# An antibody Fv against acyl carrier protein

The target is acyl carrier protein.

Target sequence: MNREQIFALICAHLADELEVNPGAIRESTRFKEDLEADSLDLYTLVQELEDNCAVKISDEQAAKILTVGEAVEFVLANSAHVDRSQQPPARTSQGSDPE

Starting Fv, numbered sequentially along each chain: VH: EVQLQESGPSLVKPSQTLSLTCSVTGDSISRHYWSWIRKFPGNKLEYMGYISHDGDTSYHPSLKSRISITRDTSKNQHYLQLSSVTTEDTATYYCANYFDIYWGEGTLVTVSA VL: DIVLTQSPATLSVTPGDSVSLSCRASQSIGVNLHWYQQKSHESPRLLIKYYFIRASGIPSRFSGSGSGTDFTLSINSVETEDFGMYFCQQLVEDISTFGGGTKLEIK

Here is the predicted structure of the unmutated complex.
Amino acid sequence: MNREQIFALICAHLADELEVNPGAIRESTRFKEDLEADSLDLYTLVQELEDNCAVKISDEQAAKILTVGEAVEFVLANSAHVDRSQQPPARTSQGSDPE
Amino acid sequence: EVQLQESGPSLVKPSQTLSLTCSVTGDSISRHYWSWIRKFPGNKLEYMGYISHDGDTSYHPSLKSRISITRDTSKNQHYLQLSSVTTEDTATYYCANYFDIYWGEGTLVTVSA
Amino acid sequence: DIVLTQSPATLSVTPGDSVSLSCRASQSIGVNLHWYQQKSHESPRLLIKYYFIRASGIPSRFSGSGSGTDFTLSINSVETEDFGMYFCQQLVEDISTFGGGTKLEIK
């Protein structure tokens, strides 16, 4: 499982649970501030990642995951299913957040 | 369990307004985004627009001047109106939820003089 | 506007064959590509969401791959019920677009 597949799983979950437009989701998207996710929404996301990505996420670790990109990076670093020989894409995604 | 059903006239004359109803059962329309999609002869699909759970709309740019999507939450229905139709509007019209998990059966509308 | 180009337009196969259907986007759409099947006299059915995730109830012989601009729907060992039209869809902006379709037909 690679970076884009992890991102796609998160987008699919968020679209299903929060009725948000997945095309507007970026790695910089904040769960709380941008998507208005509450504690239950974040809990279900963590369960989805644990179930699909073979990763364990403690409550302390989950509290540090504030953006979609941070969730992706956590899974990339800790999942037995992820091919860690691949390097993350270059950090050019900041141009996707016009205010 | 969620079902969508389109209804309306199957024949419309040029220059008239095409009006279709989508009836939804098994869920409340105020919880989701709802869309209209049409399939032209020759199997071309066109996404026409949607109405949000809050009642906001967005439409295909080529249709903006003649399309209206509305809803009645008390009837659990949403509606398509397309004004000034031509024979180029002949298509099978589908209602669906925005993420396209549930599609109606579709209704063929023919625009003919 | 984001244009999706599907190829081939028609694919003639014998049941049991494995096939790949192509969808190319005119600009990057990231992961936001979805695949639909439409059989004769039926409504479209979602097969694959977010380029690789099978929708609920879809057989494992269907799989998706690719990303960015180049996407593939693969059907391993085509069954007789698989014949029909296949469409790709992008949902990056509020108003999505569909590809022109690939017709999968019996040889």

All structures and binding outcomes here are predicted by computation, not measured.

## CDR-L3

The first mutant carries L:Val92Tyr (L: marks the light chain, H: the heavy, and target residues have no prefix). The valine only grazes Asn21 and Gly23. This mutation is predicted to improve binding, and the mutant becomes the parent, the best design so far. Tyrosine rests against Arg26 and hydrogen-bonds to it, so the likely advantage is a longer side chain with a polar tip.

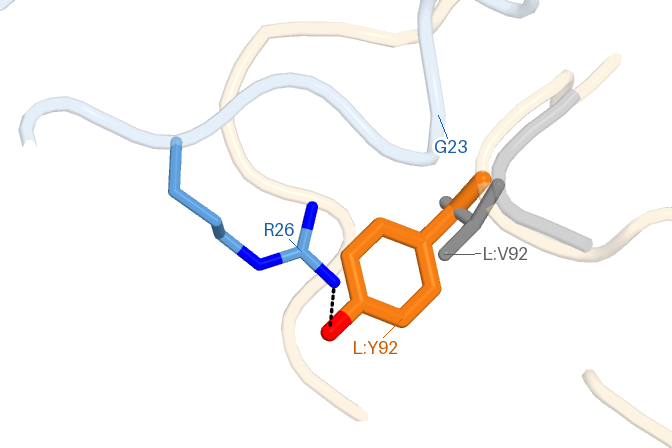
L:Val92Tyr beside Gly23 and Arg26, with the old side chain gray, the new one orange and target residues blue. The close-ups each come from a single predicted structure, whose polar contacts are dashed; the text goes by what most predictions agree on, which may be fewer bonds.

## CDR-L1 and CDR-L2

Next come L:Val31Met and L:Tyr51Asn. The valine contacts helical residues Glu4, Phe7 and Ala8, while the tyrosine covers Glu4 and Ala8 and hydrogen-bonds to the Gln5 backbone. Predicted affinity trails far behind the parent's, and no reliable complex emerges. Methionine may crowd the helix, or asparagine may cover too little of it.

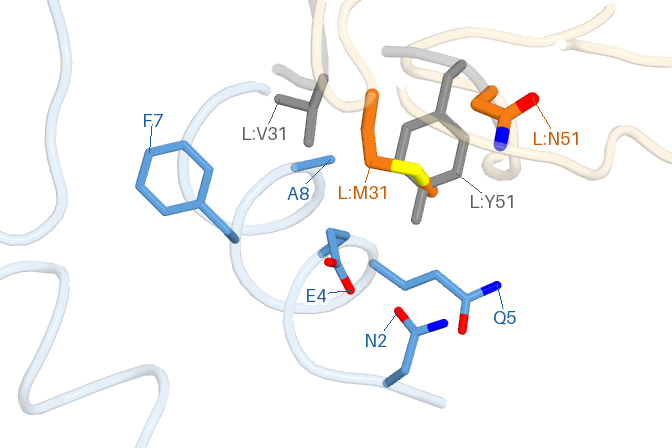
L:Val31Met and L:Tyr51Asn near Glu4, Gln5, Phe7 and Ala8.

L:Val31Ile changes the same valine, now together with L:Phe52Pro, where the phenylalanine lies across Gln5, Ala8 and Leu9. In the model, this mutant performs far worse than the parent and cannot be placed with confidence. Proline removes a broad hydrophobic face and may distort the loop, though the bulkier isoleucine could also be responsible.

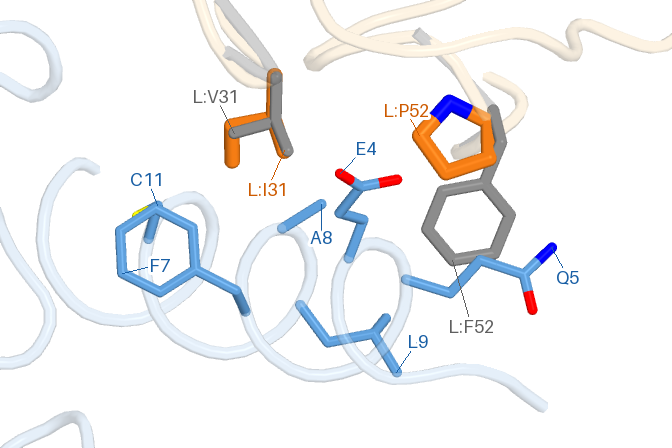
L:Val31Ile and L:Phe52Pro overlaid on the parent's pose, near Phe7, Ala8 and Leu9.

L:Tyr51Glu alone replaces the ring over Glu4 and Ala8. Swapping it in is expected to leave a much weaker binder, with no dependable pose. The likely cause is that an aromatic surface gives way to a negative charge beside the acidic Glu4.

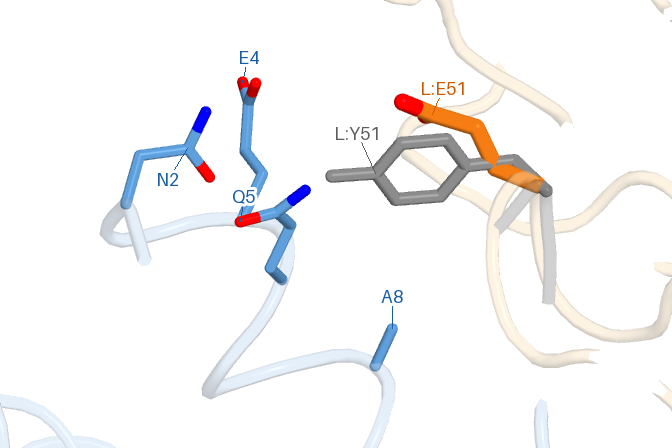
L:Tyr51Glu overlaid on the parent's pose, near Glu4, Gln5 and Ala8.

L:Tyr51Phe takes the hydroxyl off that ring and is paired with H:Tyr98Arg in CDR-H3, where the tyrosine just brushes Asn21. Once both are made, the predicted interaction is strengthened, and this mutant becomes the parent. Phenylalanine lies against Glu4, Gln5 and Ala8, so the hydrogen bond to Gln5 seems dispensable. The arginine still only skims Asn21, but its charge may suit this acidic target. This mutant cannot apportion the credit.

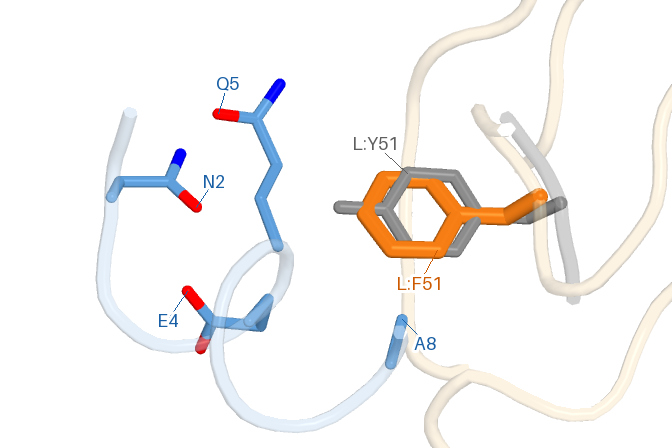
L:Tyr51Phe beside Glu4, Gln5 and Ala8.

L:Ile53Lys alters a side chain that sits against Ala8 and Leu9. The computed effect is a large reduction in binding. Lysine keeps Leu9 and hydrogen-bonds to the target's Asn52, but loses Ala8, and L:Tyr92 no longer leans on Arg26. A new polar bond probably cannot repay the cost of putting a charge on a hydrophobic patch.

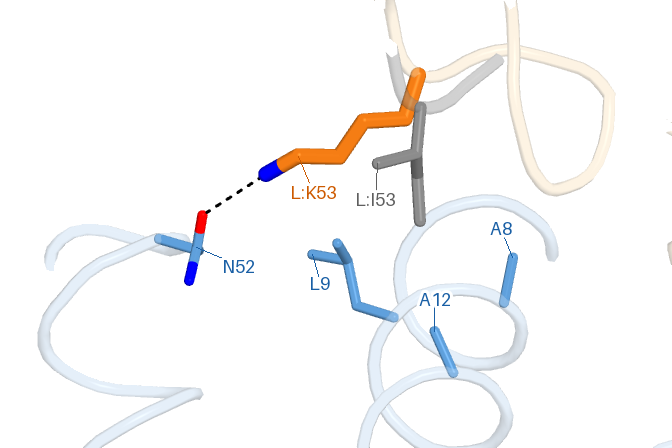
L:Ile53Lys among the target's Ala8, Leu9, Ala12 and Asn52.

## CDR-H3 and the light-chain loops

H:Asp100Ser and L:Ile29Val change two residues with no stable target contact. The predicted affinity of this pair exceeds the parent's, and both are carried forward. Neither new residue holds on to the target, but their surroundings shift. The H:Tyr33 backbone hydrogen-bonds to Glu19, H:Arg98 bonds to the Glu19 backbone, and L:Asn32 meets Pro22. Meanwhile H:His32 lets go of Glu19, H:Phe99 of Asn21, and L:Tyr50 of Ala8. The effect looks indirect, perhaps through loop shape or the removal of a negative charge, and cannot be assigned to either mutation.

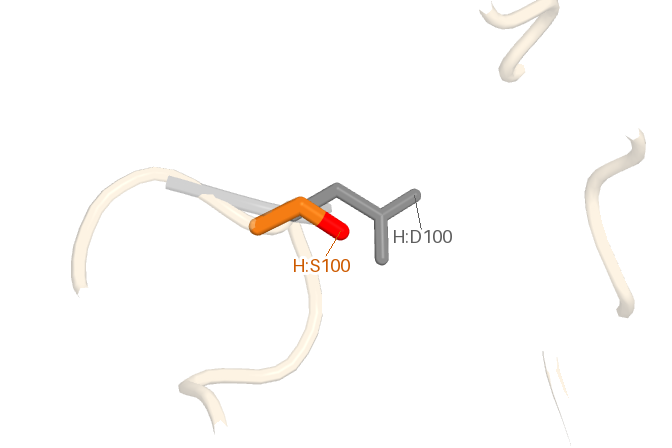
H:Asp100Ser, with no target residue close enough to be drawn.

L:Phe51Tyr restores the hydroxyl on the ring that contacts Glu4, Gln5 and Ala8. This mutant is predicted to perform on par with the parent, which is retained. Tyrosine keeps Glu4 and Ala8, although the salt bridge between L:Lys49 and Asp16 disappears. Either ring seems to serve, which hints that H:Arg98 supplied the earlier joint gain.

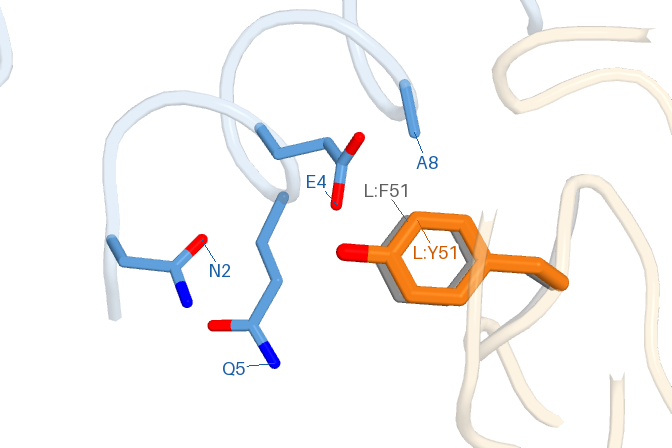
L:Phe51Tyr beside Glu4, Gln5 and Ala8.

H:Arg98Thr replaces the arginine bonded to the Glu19 backbone. The swap leaves a weaker binder in the prediction. Threonine makes no lasting contact, H:Tyr33 loses its hold on Glu19, and H:Phe99 trades Ala15 for Asn21. Arginine's reach and charge probably help keep the heavy chain seated on this loop.

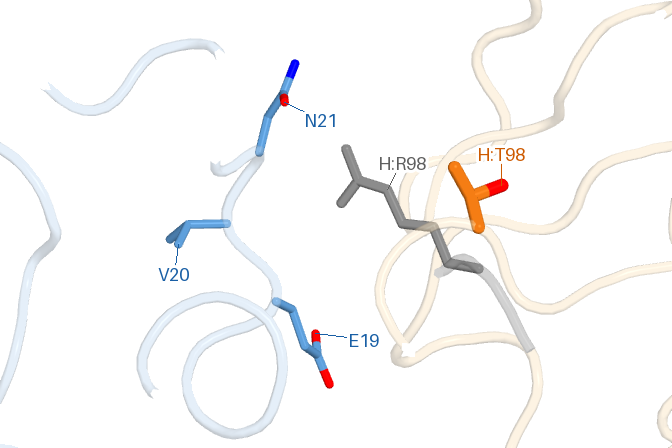
H:Arg98Thr near Glu19, Val20 and Asn21.

H:Arg98Gly removes that side chain altogether, while L:Tyr92Lys replaces the tyrosine that touches Gly23 and bonds to Arg26. With both made, the modelled interaction is undermined. Glycine does not engage the target, and lysine brings a positive charge close to Arg26. The H:Tyr33 bond to Glu19 and the bond from L:Ser67 to Glu4 vanish, while H:Phe99 picks up Val20 and Asn21. Lost anchoring and charge repulsion could each contribute.

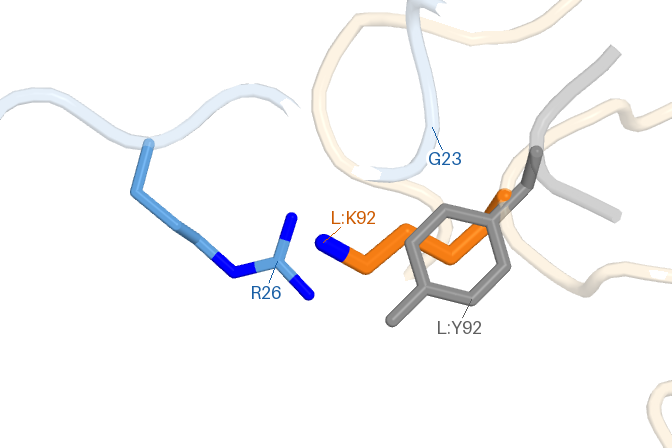
L:Tyr92Lys beside Gly23 and Arg26.

## Around the heavy- and light-chain CDRs

L:Glu93Ser changes a CDR-L3 residue in glancing contact with Asn21. It does essentially nothing to predicted binding, and the parent stays. Serine is just as marginal there, so this position probably contributes little.

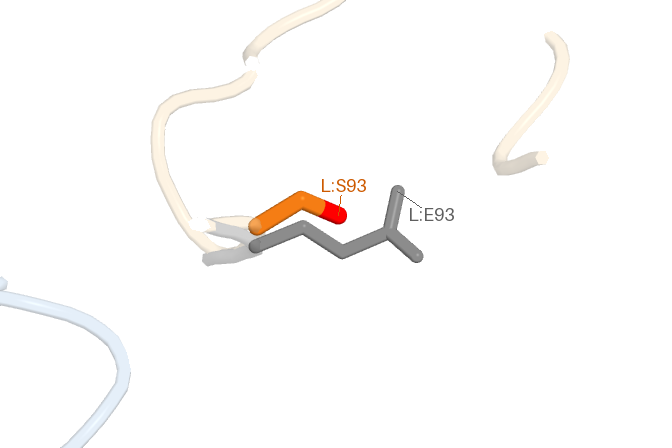
L:Glu93Ser, with no target residue near enough to show.

H:Arg31Lys affects a CDR-H1 residue with no persistent target contact. Its computed affinity roughly equals the parent's, and it is not adopted. Lysine keeps the charge and likewise stays clear of the target, which would explain the tie.

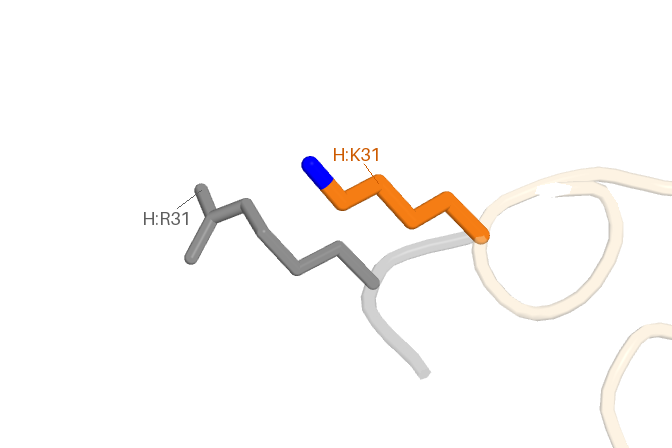
H:Arg31Lys, with no target residue within drawing range.

H:Tyr33Asn and L:Phe52Leu replace two rings: the tyrosine lies against Glu19 and bonds to it through its backbone, and the phenylalanine spans Gln5, Ala8 and Leu9. This mutant is predicted to perform far worse than the parent, and its placement is uncertain. Both new side chains are smaller, so lost contact surface at either site is a plausible cause.

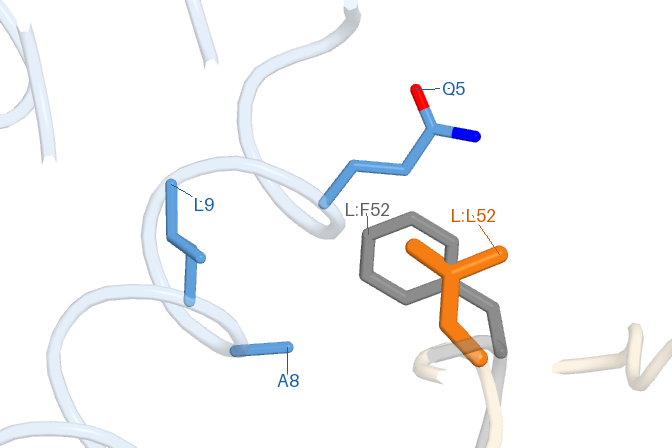
L:Phe52Leu beside Gln5, Ala8 and Leu9.

H:Arg98Tyr returns the starting residue to the position bonded to Glu19, and L:Phe51Asp replaces the ring over Glu4, Gln5 and Ala8. Swapping in both is expected to give a much weaker binder, and no trustworthy pose results. Aspartate beside Glu4 probably repeats the problem seen with glutamate, though losing the arginine may add to it.

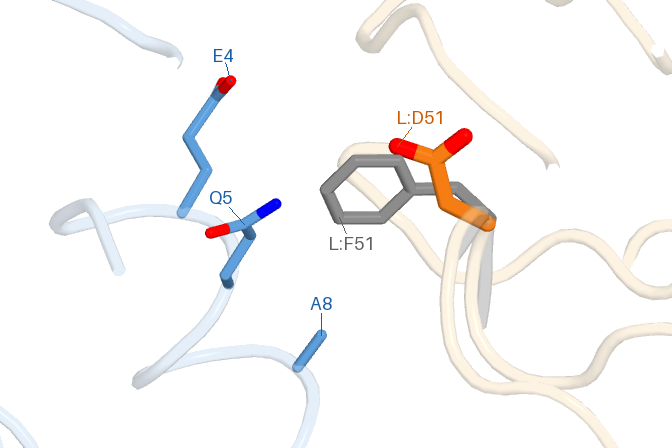
L:Phe51Asp overlaid on the parent's pose, near Glu4, Gln5 and Ala8.

H:His53Ser changes a CDR-H2 residue without regular target contact, and H:Phe99His changes the ring nestled against Ala15, Glu19 and Pro22. Once these are made, the predicted interaction is weakened. The serine stays out of contact, and H:His99 keeps Ala15 and Pro22 but not Glu19. Both heavy-chain hydrogen bonds to Glu19 are lost, as is the L:Ser67 bond to Glu4. The smaller, more polar ring is the likelier cause, but it is not tested alone.

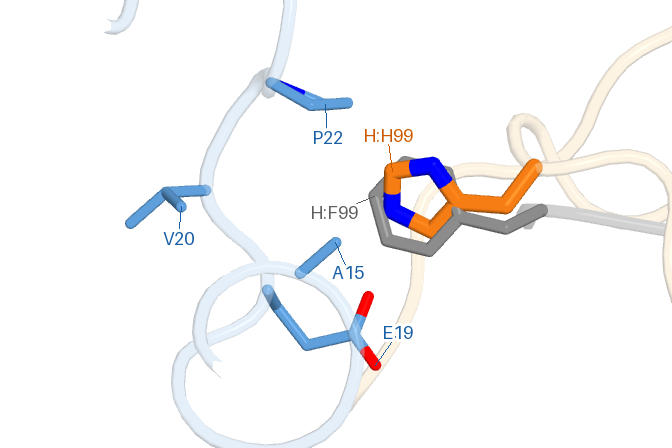
H:Phe99His among Ala15, Glu19, Val20 and Pro22.

## The whole interface

The best design combines H:Tyr98Arg, H:Asp100Ser, L:Ile29Val, L:Tyr51Phe and L:Val92Tyr. It is predicted to bind far better than the starting Fv, with a confidently modelled interface.

Final sequence: VH: EVQLQESGPSLVKPSQTLSLTCSVTGDSISRHYWSWIRKFPGNKLEYMGYISHDGDTSYHPSLKSRISITRDTSKNQHYLQLSSVTTEDTATYYCANRFSIYWGEGTLVTVSA VL: DIVLTQSPATLSVTPGDSVSLSCRASQSVGVNLHWYQQKSHESPRLLIKYFFIRASGIPSRFSGSGSGTDFTLSINSVETEDFGMYFCQQLYEDISTFGGGTKLEIK

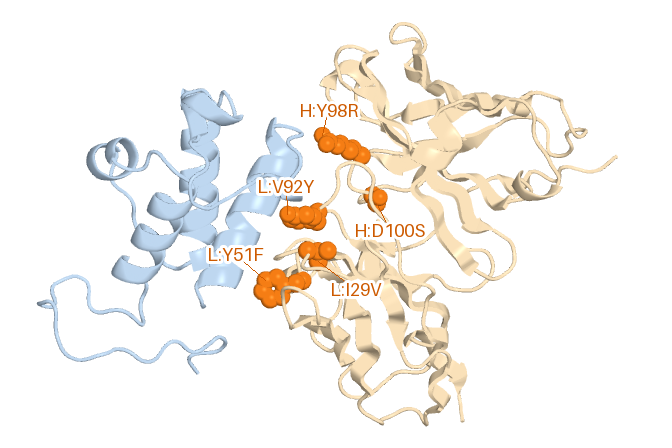
The final complex, with the target pale blue, the binder pale orange and side chains that differ from the start as orange spheres.

Along the helix, the predictions favor hydrophobic cover for Ala8, Leu9 and their neighbors: an aromatic ring at L:51 and isoleucine at L:53. L:Val31 and L:Phe52 also look worth keeping, although they are only changed in pairs. L:Tyr50 covers Ala12 and Pro22, while the framework residues L:Lys49 and L:Ser67 supply polar partners for Asp16 and Glu4.

Around Glu19 and Pro22, they favor the long, positive H:Arg98, flanked by the rings of H:Tyr33 and H:Phe99, with tyrosine at L:92 reaching Arg26. H:31 and L:93 tolerate the substitutions tried.

The predictions argue against acidic residues at L:51, lysine at L:53 and short side chains at H:98. Less firmly, they discourage a positive charge facing Arg26 and any shrinking of the aromatic side chains that carry the interface.